Q: What surface of the target does this binder cover?

A: The target is a DUF7000 domain-containing protein. The binder, a helical minibinder of 93 residues, lies across several strands and their neighbouring loops, a surface with exposed tyrosines and many charged side chains.

Q: The target sequence is: MHSIRKDMQEFHEQLRNGAIQRAYRALLSYMMELRIHFKNKYPDSSVSALYQGYMDMTYFAVSPPSLKQRDLKIAIVFNYEAFRFEAWLSGRNRDVNRKYWETFKDRKWPAYRVVTPAKGVDSIVECDLAQGFDLSDSDALTASIETGTNTFIKDIEGILT

The starting binder is: SDDDEILALIRQLNELLDRVEEGGEPLDRERVRDLLRRLVAVVRRAVSLGHRRQKREVRDFIARLQEFHREYPDRVDQEIADILAELDVAVNQ

Modelled complex:
């Protein structure tokens, strides 16, 4: 049985040596640096502010003109449960998501997950960007995320044209 | 619908922030407070009904106003900051 008292006890135990706090600070700092990198390097794209979240996901969004005109954006996400960086194609609202899911639903993309619309689903297509990453090598991680994101965008644009 | 109202409120709030950032205008704090309070109310109603379809759009706006507060600390008063925190709690219920 999970109770709030037991959850609080576990939370205290895991926080005792400071490792979680240091790791969380490093991750948030990295995500902000990553956002700034995209904002500076891609001035024609809209780049949102970073949403920190509640240890579910931390993310920002990038909208190149081709996607923005379709009410689409690319979220660059740290998924805490999966413990990996992901890219999500998302629409402005549920109607946009359903419209573009109809476009992608029968596509066989081994590298990407086409996500069936459902309650609570915010994405249309998901891409794994980095798993088993090392924040101490942040330049390599940023290069990998950037390359994966650009490939994902190009593949999406190629279908939408 | 609640989804349409949430998006309309966010659009109006973003327009107010755009006028400060792009046009150099002072922030219309009274209007921001009014729109934020209305947004909190609609989000609470939506969440209480199990409706979380605009969660990401609300989170995106929260992040924007938090960054705006950091960049323009004299433009965002404590009342606006308190309502924004309330919105963040509400959308994450």
């Amino acid at each position: 049985m999970h109770s709030i008292r037991k959850d609080m006890q576990e939370f205290h135990e895991q926080l005792r040596n400071g490792a979680i706090q240091r790791a969380y600070r490093a991750l948030l700092s990295y995500m902000m640096e990553l956002r700034i990198h995209f904002k500076n390097k891609y001035p024609d794209s809209s780049v949102s502010a970073l949403y920190q979240g509640y240890m579910d996901m931390t993310y920002f969004a990038v909208s190149p003109p081709s996607l923005k005109q379709r009410d689409l954006k690319i979220a660059i996400v740290f998924n805490y449960e999966a413990f990996r960086f992901e890219a999500w194609l998302s629409g402005r609202n549920r109607d946009v998501n359903r419209k573009y899911w109809e476009t992608f639903k029968d596509r066989k993309w081994p590298a990407y997950r086409v996500v069936t619309p459902a309650k609570g689903v915010d994405s249309i297509v998901e891409c794994d960007l980095a798993q088993g990453f090392d924040l101490s090598d942040s330049d390599a991680l940023t290069a990998s995320i950037e390359t994966g994101t650009n490939t994902f965008i190009k593949d999406i644009e190629g279908i939408l044209t | 619908s609640d989804d349409d109202e949430i998006l309309a409120l966010i659009r109006q709030l973003n327009e107010l922030l755009d006028r400060v950032e792009e046009g150099g205008e002072p922030l219309d704090r009274e209007r921001v407070r009014d729109l934020l309070r209305r947004l909190v109310a609609v989000v609470r109603r939506a969440v209480s009904l199990g409706h979380r379809r605009q969660k990401r759009e609300v989170r995106d706006f929260i992040a924007r106003l938090q960054e705006f507060h950091r960049e323009y600390p004299d433009r965002v008063d404590q009342e606006i900051a308190d309502i924004l925190a309330e919105l963040d709690v509400a959308v994450n219920q």

What kind of evidence is there for its mutants?

A: All structures and outcomes here are computed, and none is measured. Each mutant is built on and compared with the reference, the best design so far.

Q: What does N92M do in the binder's fourth helix?

A: Predicted affinity is lower. Binder Asn92 hydrogen-bonds to target Tyr51 and rests against Tyr54. Methionine lacks the amide for that bond, a plausible cause, though the mutant cannot be placed reliably on the target.

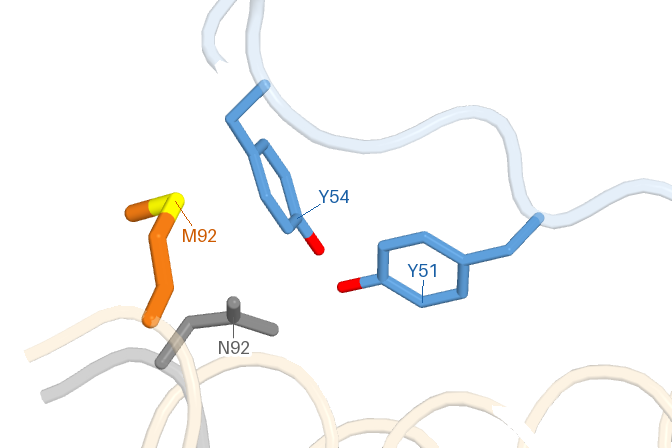
N92M beside target Tyr51 and Tyr54, with the old side chain gray, the new one orange and target residues blue. Only one of the repeated predictions is pictured each time, with dashes for its possible hydrogen bonds; a bond that most other predictions lack is treated as absent in the text.

Q: And E67L, in the third helix?

A: It comes out behind in the prediction. Binder Glu67 forms a salt bridge with target Arg35 and lies against Ala49. The mutant's binding position is uncertain, but leucine has no charge to offer the arginine, which probably matters.

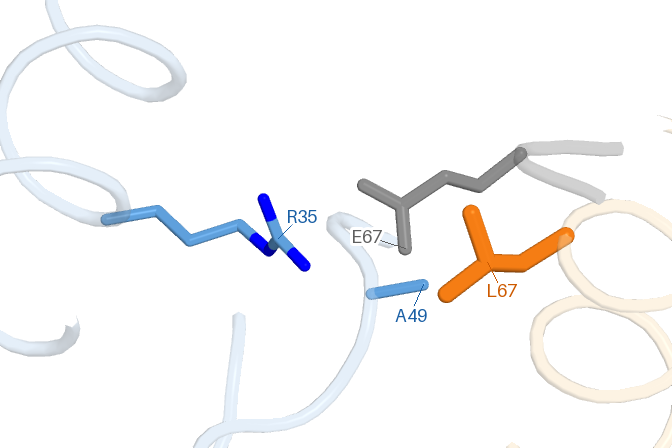
E67L with target Arg35 and Ala49.

Q: How does D88Q fare in the fourth helix?

A: The modelled interaction gets weaker. Binder Asp88 hydrogen-bonds to target Tyr51 and touches Tyr54. Glutamine can also form hydrogen bonds, so aspartate's shorter reach or its charge may be what counts. There is no dependable mutant complex to settle this.

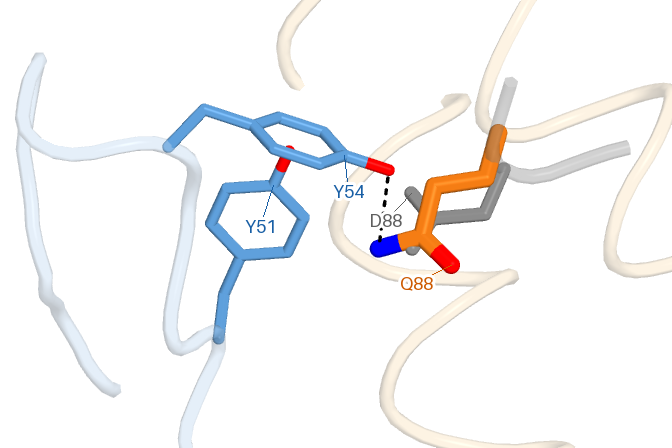
D88Q near target Tyr51 and Tyr54.

Q: What about R53E together with I62R?

A: The predicted effect is negative. Binder Arg53, in a loop, lies against the similarly charged target Arg94, while Ile62 in the third helix contacts target Tyr51. Glutamate might relieve repulsion, whereas arginine at 62 puts a charge at a hydrophobic contact. With the mutant's placement unresolved and the mutations combined, neither can be singled out.

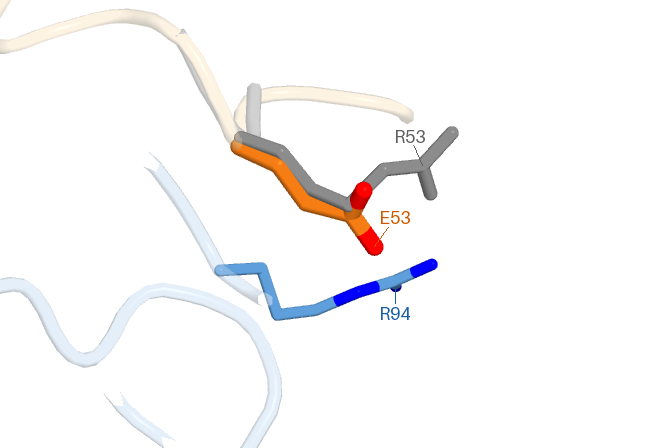
R53E by target Arg94, with the mutant laid onto the reference pose.

Q: Does L7M, in the first helix, change anything?

A: Predicted affinity is about the same, so leucine stays. Binder Leu7 only grazes target Asn93, and methionine makes no lasting contact, suggesting that little is at stake in this swap.

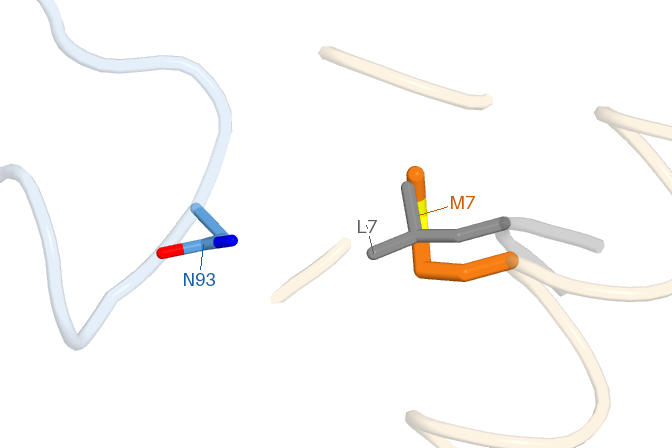
L7M and target Asn93.

Q: What happens with A63R in the third helix?

A: It brings a predicted loss. Binder Ala63 nestles against target Ala49 and Tyr51. A long, charged arginine probably cannot fit where that methyl group sits, although the prediction gives no trustworthy arrangement for the mutant.

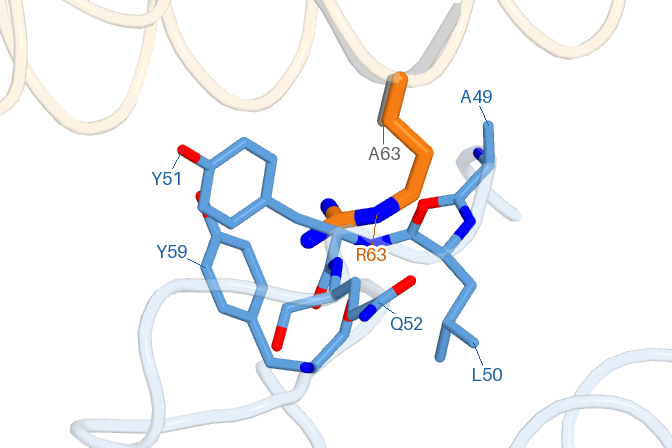
A63R overlaid on the reference pose, with target Ala49, Leu50, Tyr51, Gln52 and Tyr59.

Q: And G50L combined with D60I?

A: This mutant comes out behind in the prediction, leaving the starting design as the reference. The backbone of binder loop residue Gly50 hydrogen-bonds to target Lys119. Binder Asp60, in the third helix, hydrogen-bonds to target Tyr59 and pairs with the charge of Lys73. An isoleucine side chain can do neither, and leucine may restrict the loop. Either could contribute, and how this mutant docks is unclear.

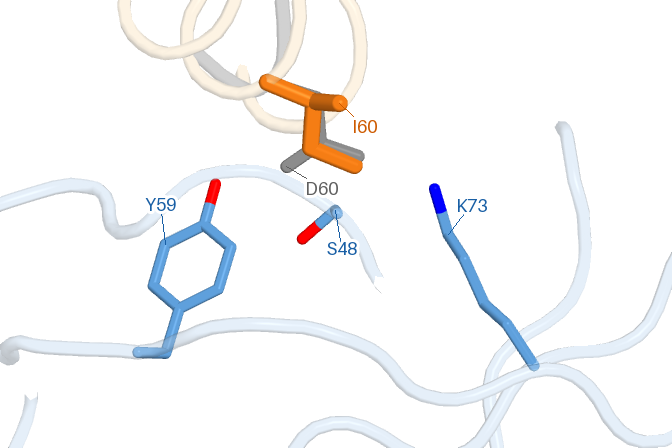
D60I superimposed on the reference pose, with target Ser48, Tyr59 and Lys73.

Q: What comes of D3E with R56M?

A: There is a large predicted gain, and this mutant becomes the reference. In the binder's first helix, Asp3 has no stable contact, while the longer Glu3 reaches target Arg94, lying against it, forming a salt bridge and hydrogen-bonding to its backbone.

In the third helix, binder Arg56 hydrogen-bonds to target Ser90 but sits near the positive Lys73. Met56 gives up that bond and packs against target Lys73 and Trp88. It keeps the contacts with Tyr59 and Asp122 and adds a backbone hydrogen bond to the latter. Elsewhere, binder Gly50 loses its bond to target Lys119, and binder Arg53 its packing against Arg94. Both the new salt bridge and the exchange of repulsion for packing plausibly help, but their shares cannot be separated.

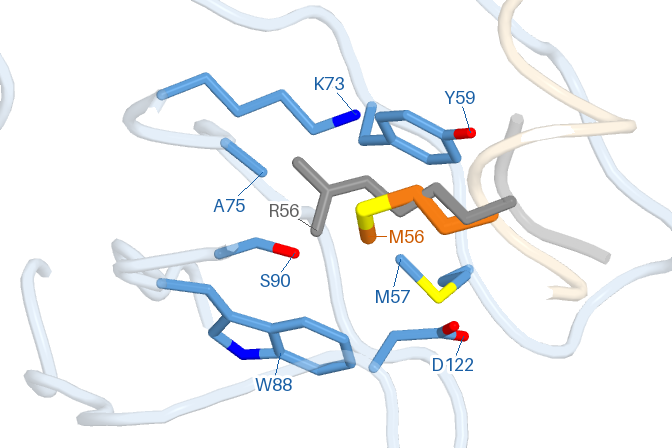
R56M among target Met57, Tyr59, Lys73, Ala75, Trp88, Ser90 and Asp122.

Q: How does I62V compare with that reference?

A: The two come out level in the prediction, and isoleucine is retained. Both side chains touch target Tyr51, so the extra carbon of binder Ile62 seems dispensable.

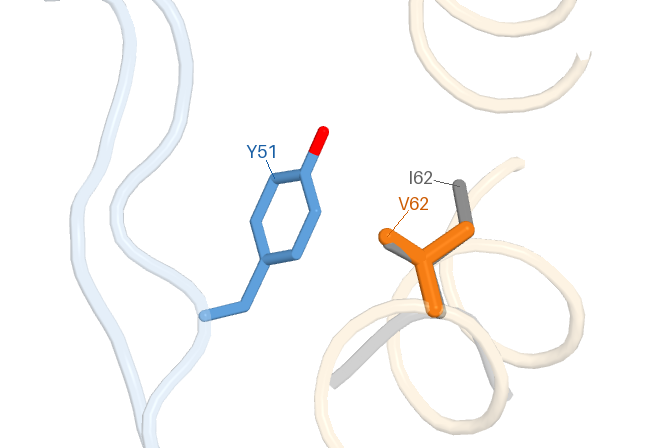
I62V next to target Tyr51.

Q: What do D88Y and N92M do together?

A: Predicted affinity is far lower. Binder Asp88 and Asn92 both hydrogen-bond to target Tyr51, and neither replacement does. Tyr88 leans on Tyr51 and bonds to the backbone of target Gly53, while Met92 still touches Tyr54. Binder Arg59 gains a salt bridge with target Asp122, but binder Met56 loses its backbone bond to that residue, and Ile62 its contact with Tyr51. The new contacts apparently fail to make up for the old ones.

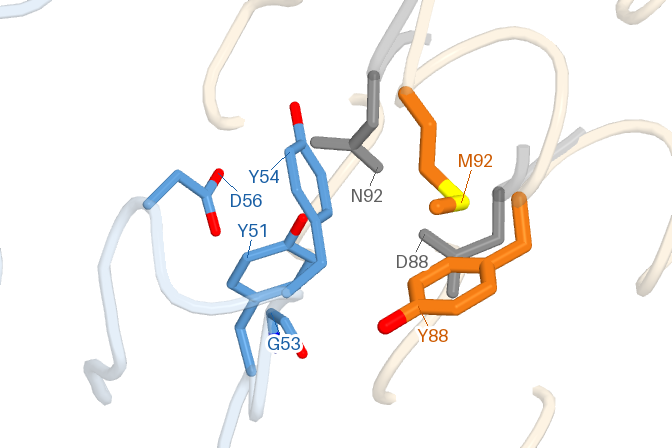
D88Y and N92M with target Tyr51, Gly53, Tyr54 and Asp56.

Q: And D88Y alone?

A: The modelled interaction again gets much weaker, so this mutation suffices for a large loss. Binder Tyr88 trades the hydrogen bond to target Tyr51 for one to the Gly53 backbone and no longer contacts Tyr54. Binder Met56 again loses its backbone bond to target Asp122, though it gains contact with Ala75, as binder Arg53 does with Arg94. Taken with D88Q, this suggests that a short acid suits the site.

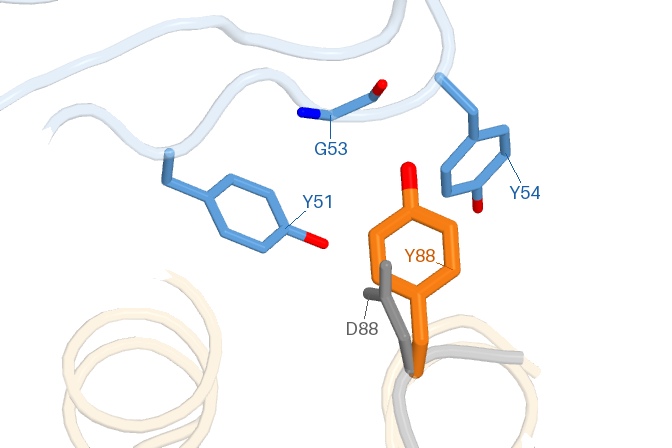
D88Y beside target Tyr51, Gly53 and Tyr54.

Q: What about Q54S, in the loop before the third helix?

A: The predicted effect is neutral, and glutamine stays. Binder Gln54 rests against target Asn93, whereas serine hydrogen-bonds to target Asp122. One contact may offset the other.

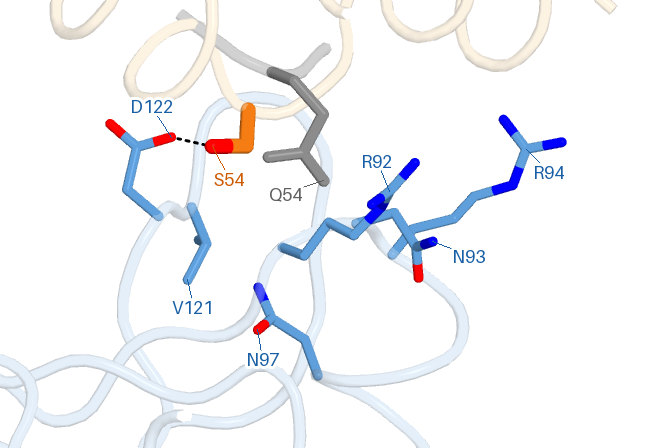
Q54S with target Arg92, Asn93, Arg94, Asn97, Val121 and Asp122.

Q: How does R11D fare in the first helix?

A: Predicted affinity is higher, and the mutation is carried forward. Binder Arg11 has no persistent contact in the reference, and in the starting design it sits near the positive target Arg92. Asp11 forms a salt bridge with that arginine, the likely source of the gain. Binder Met56 also picks up contact with target Ala75.

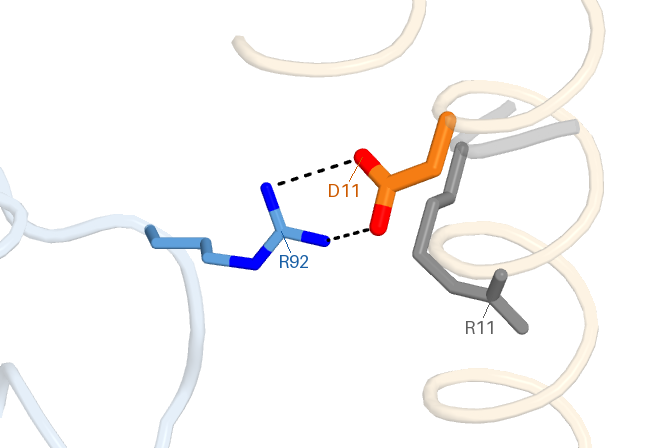
R11D and target Arg92.

Q: What happens when E67R is paired with D88S?

A: The result is a large predicted loss. Binder Arg67 still touches target Ala49, but the salt bridge with Arg35 gives way to neighbouring positive charges. Binder Ser88 merely brushes target Tyr54, without aspartate's hydrogen bond and packing at Tyr51, and binder Ile62 also loses touch with Tyr51. Both mutations look costly, though this mutant cannot apportion the loss.

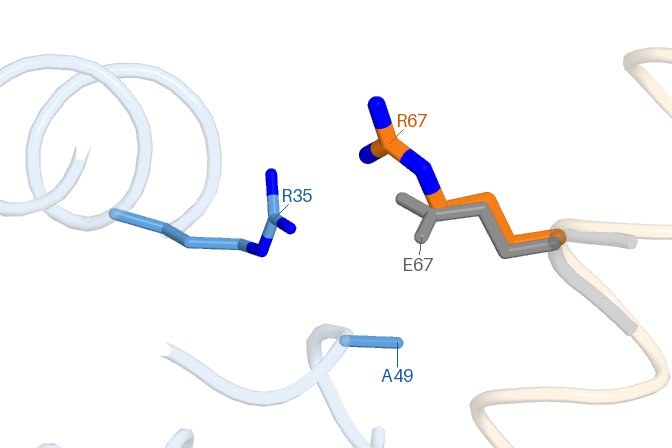
E67R near target Arg35 and Ala49.

Q: And R53F, in the binder's loop?

A: It comes out ahead in the prediction and becomes the reference. In the preceding reference, binder Arg53 lies against target Arg94, positive beside positive. Phe53 only skims target Arg94 and Asp122, while its binder neighbour Arg52 now settles against target Arg94, Ala118 and Lys119. The benefit probably comes from reduced repulsion and a rearranged loop more than from contacts of the ring. R53E also removes the positive charge, but its effect is confounded by I62R.

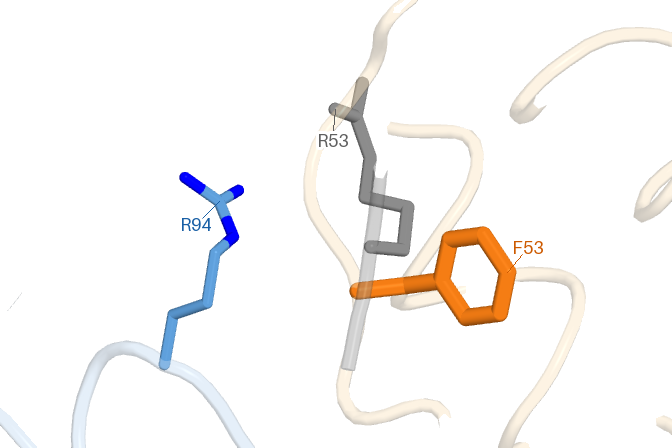
R53F beside target Arg94.

Q: What does Q54A do in that loop?

A: The modelled interaction gets weaker, so glutamine is kept. In this reference, binder Gln54 hydrogen-bonds to target Ser90 and Asn97 and to the backbones of Gly91 and Asp122, besides touching Asn93. Alanine makes only glancing contact with target Arg92, and binder Lys55 and Met56 lose their backbone bonds to Asp122. New bonds from binder Gly50 to target Lys119 and from binder Arg52 to the Ala118 backbone apparently do not compensate. Serine may be tolerated because it can still hydrogen-bond, but that comparison uses an earlier reference in which Gln54 is less engaged.

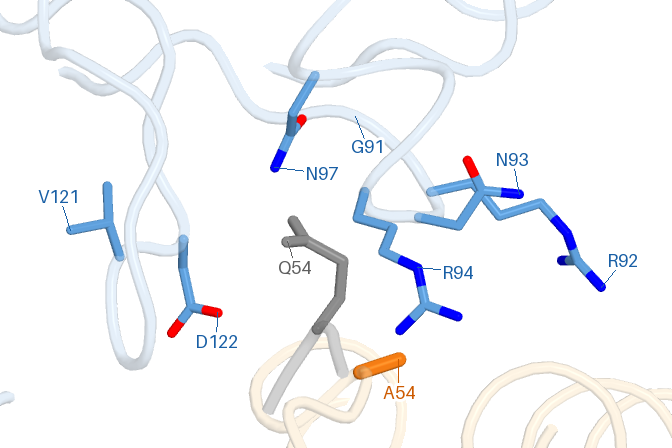
Q54A with target Gly91, Arg92, Asn93, Arg94, Asn97, Val121 and Asp122.

Q: Which design is best overall?

A: The one carrying D3E, R11D, R53F and R56M. It comes out far ahead of the start in the prediction, with a confidently modelled interface. Its sequence is: SDEDEILALIDQLNELLDRVEEGGEPLDRERVRDLLRRLVAVVRRAVSLGHRFQKMEVRDFIARLQEFHREYPDRVDQEIADILAELDVAVNQ

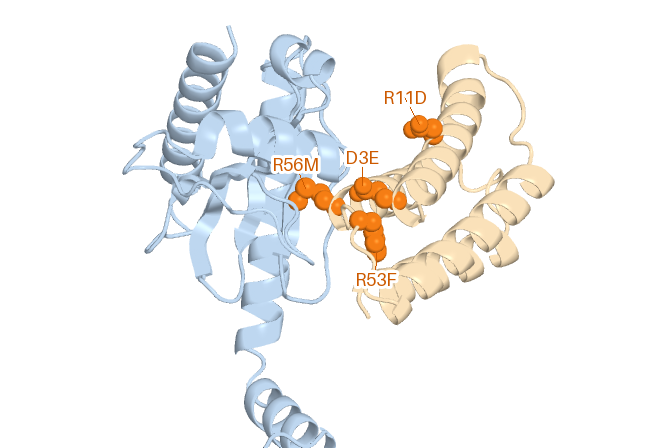
The whole final complex, with the target pale blue, the binder pale orange and side chains that differ from the start as orange spheres.

Q: What does this target want from a binder?

A: The predictions favor acidic side chains facing its positive ones: binder Glu3 at target Arg94, Asp11 at Arg92, Glu57 and Asp60 at Lys73, and Glu67 at Arg35. They favor an uncharged residue at binder position 53 and a flexible hydrophobic one at 56, against target Tyr59, Lys73 and Trp88, although the evidence for Met56 is shared with Glu3.

Around target Tyr51, the favored binder has short hydrogen-bonding side chains at 88 and 92, a small alanine at 63, and isoleucine or valine at 62. Binder Arg59 also packs there and pairs with target Asp56, while loop position 54 appears to need a polar side chain. The predictions argue against placing positive charges next to the target's own, adding bulk at binder position 63 or 88, and giving up the hydrogen bonds to target Tyr51 for a larger hydrophobic side chain.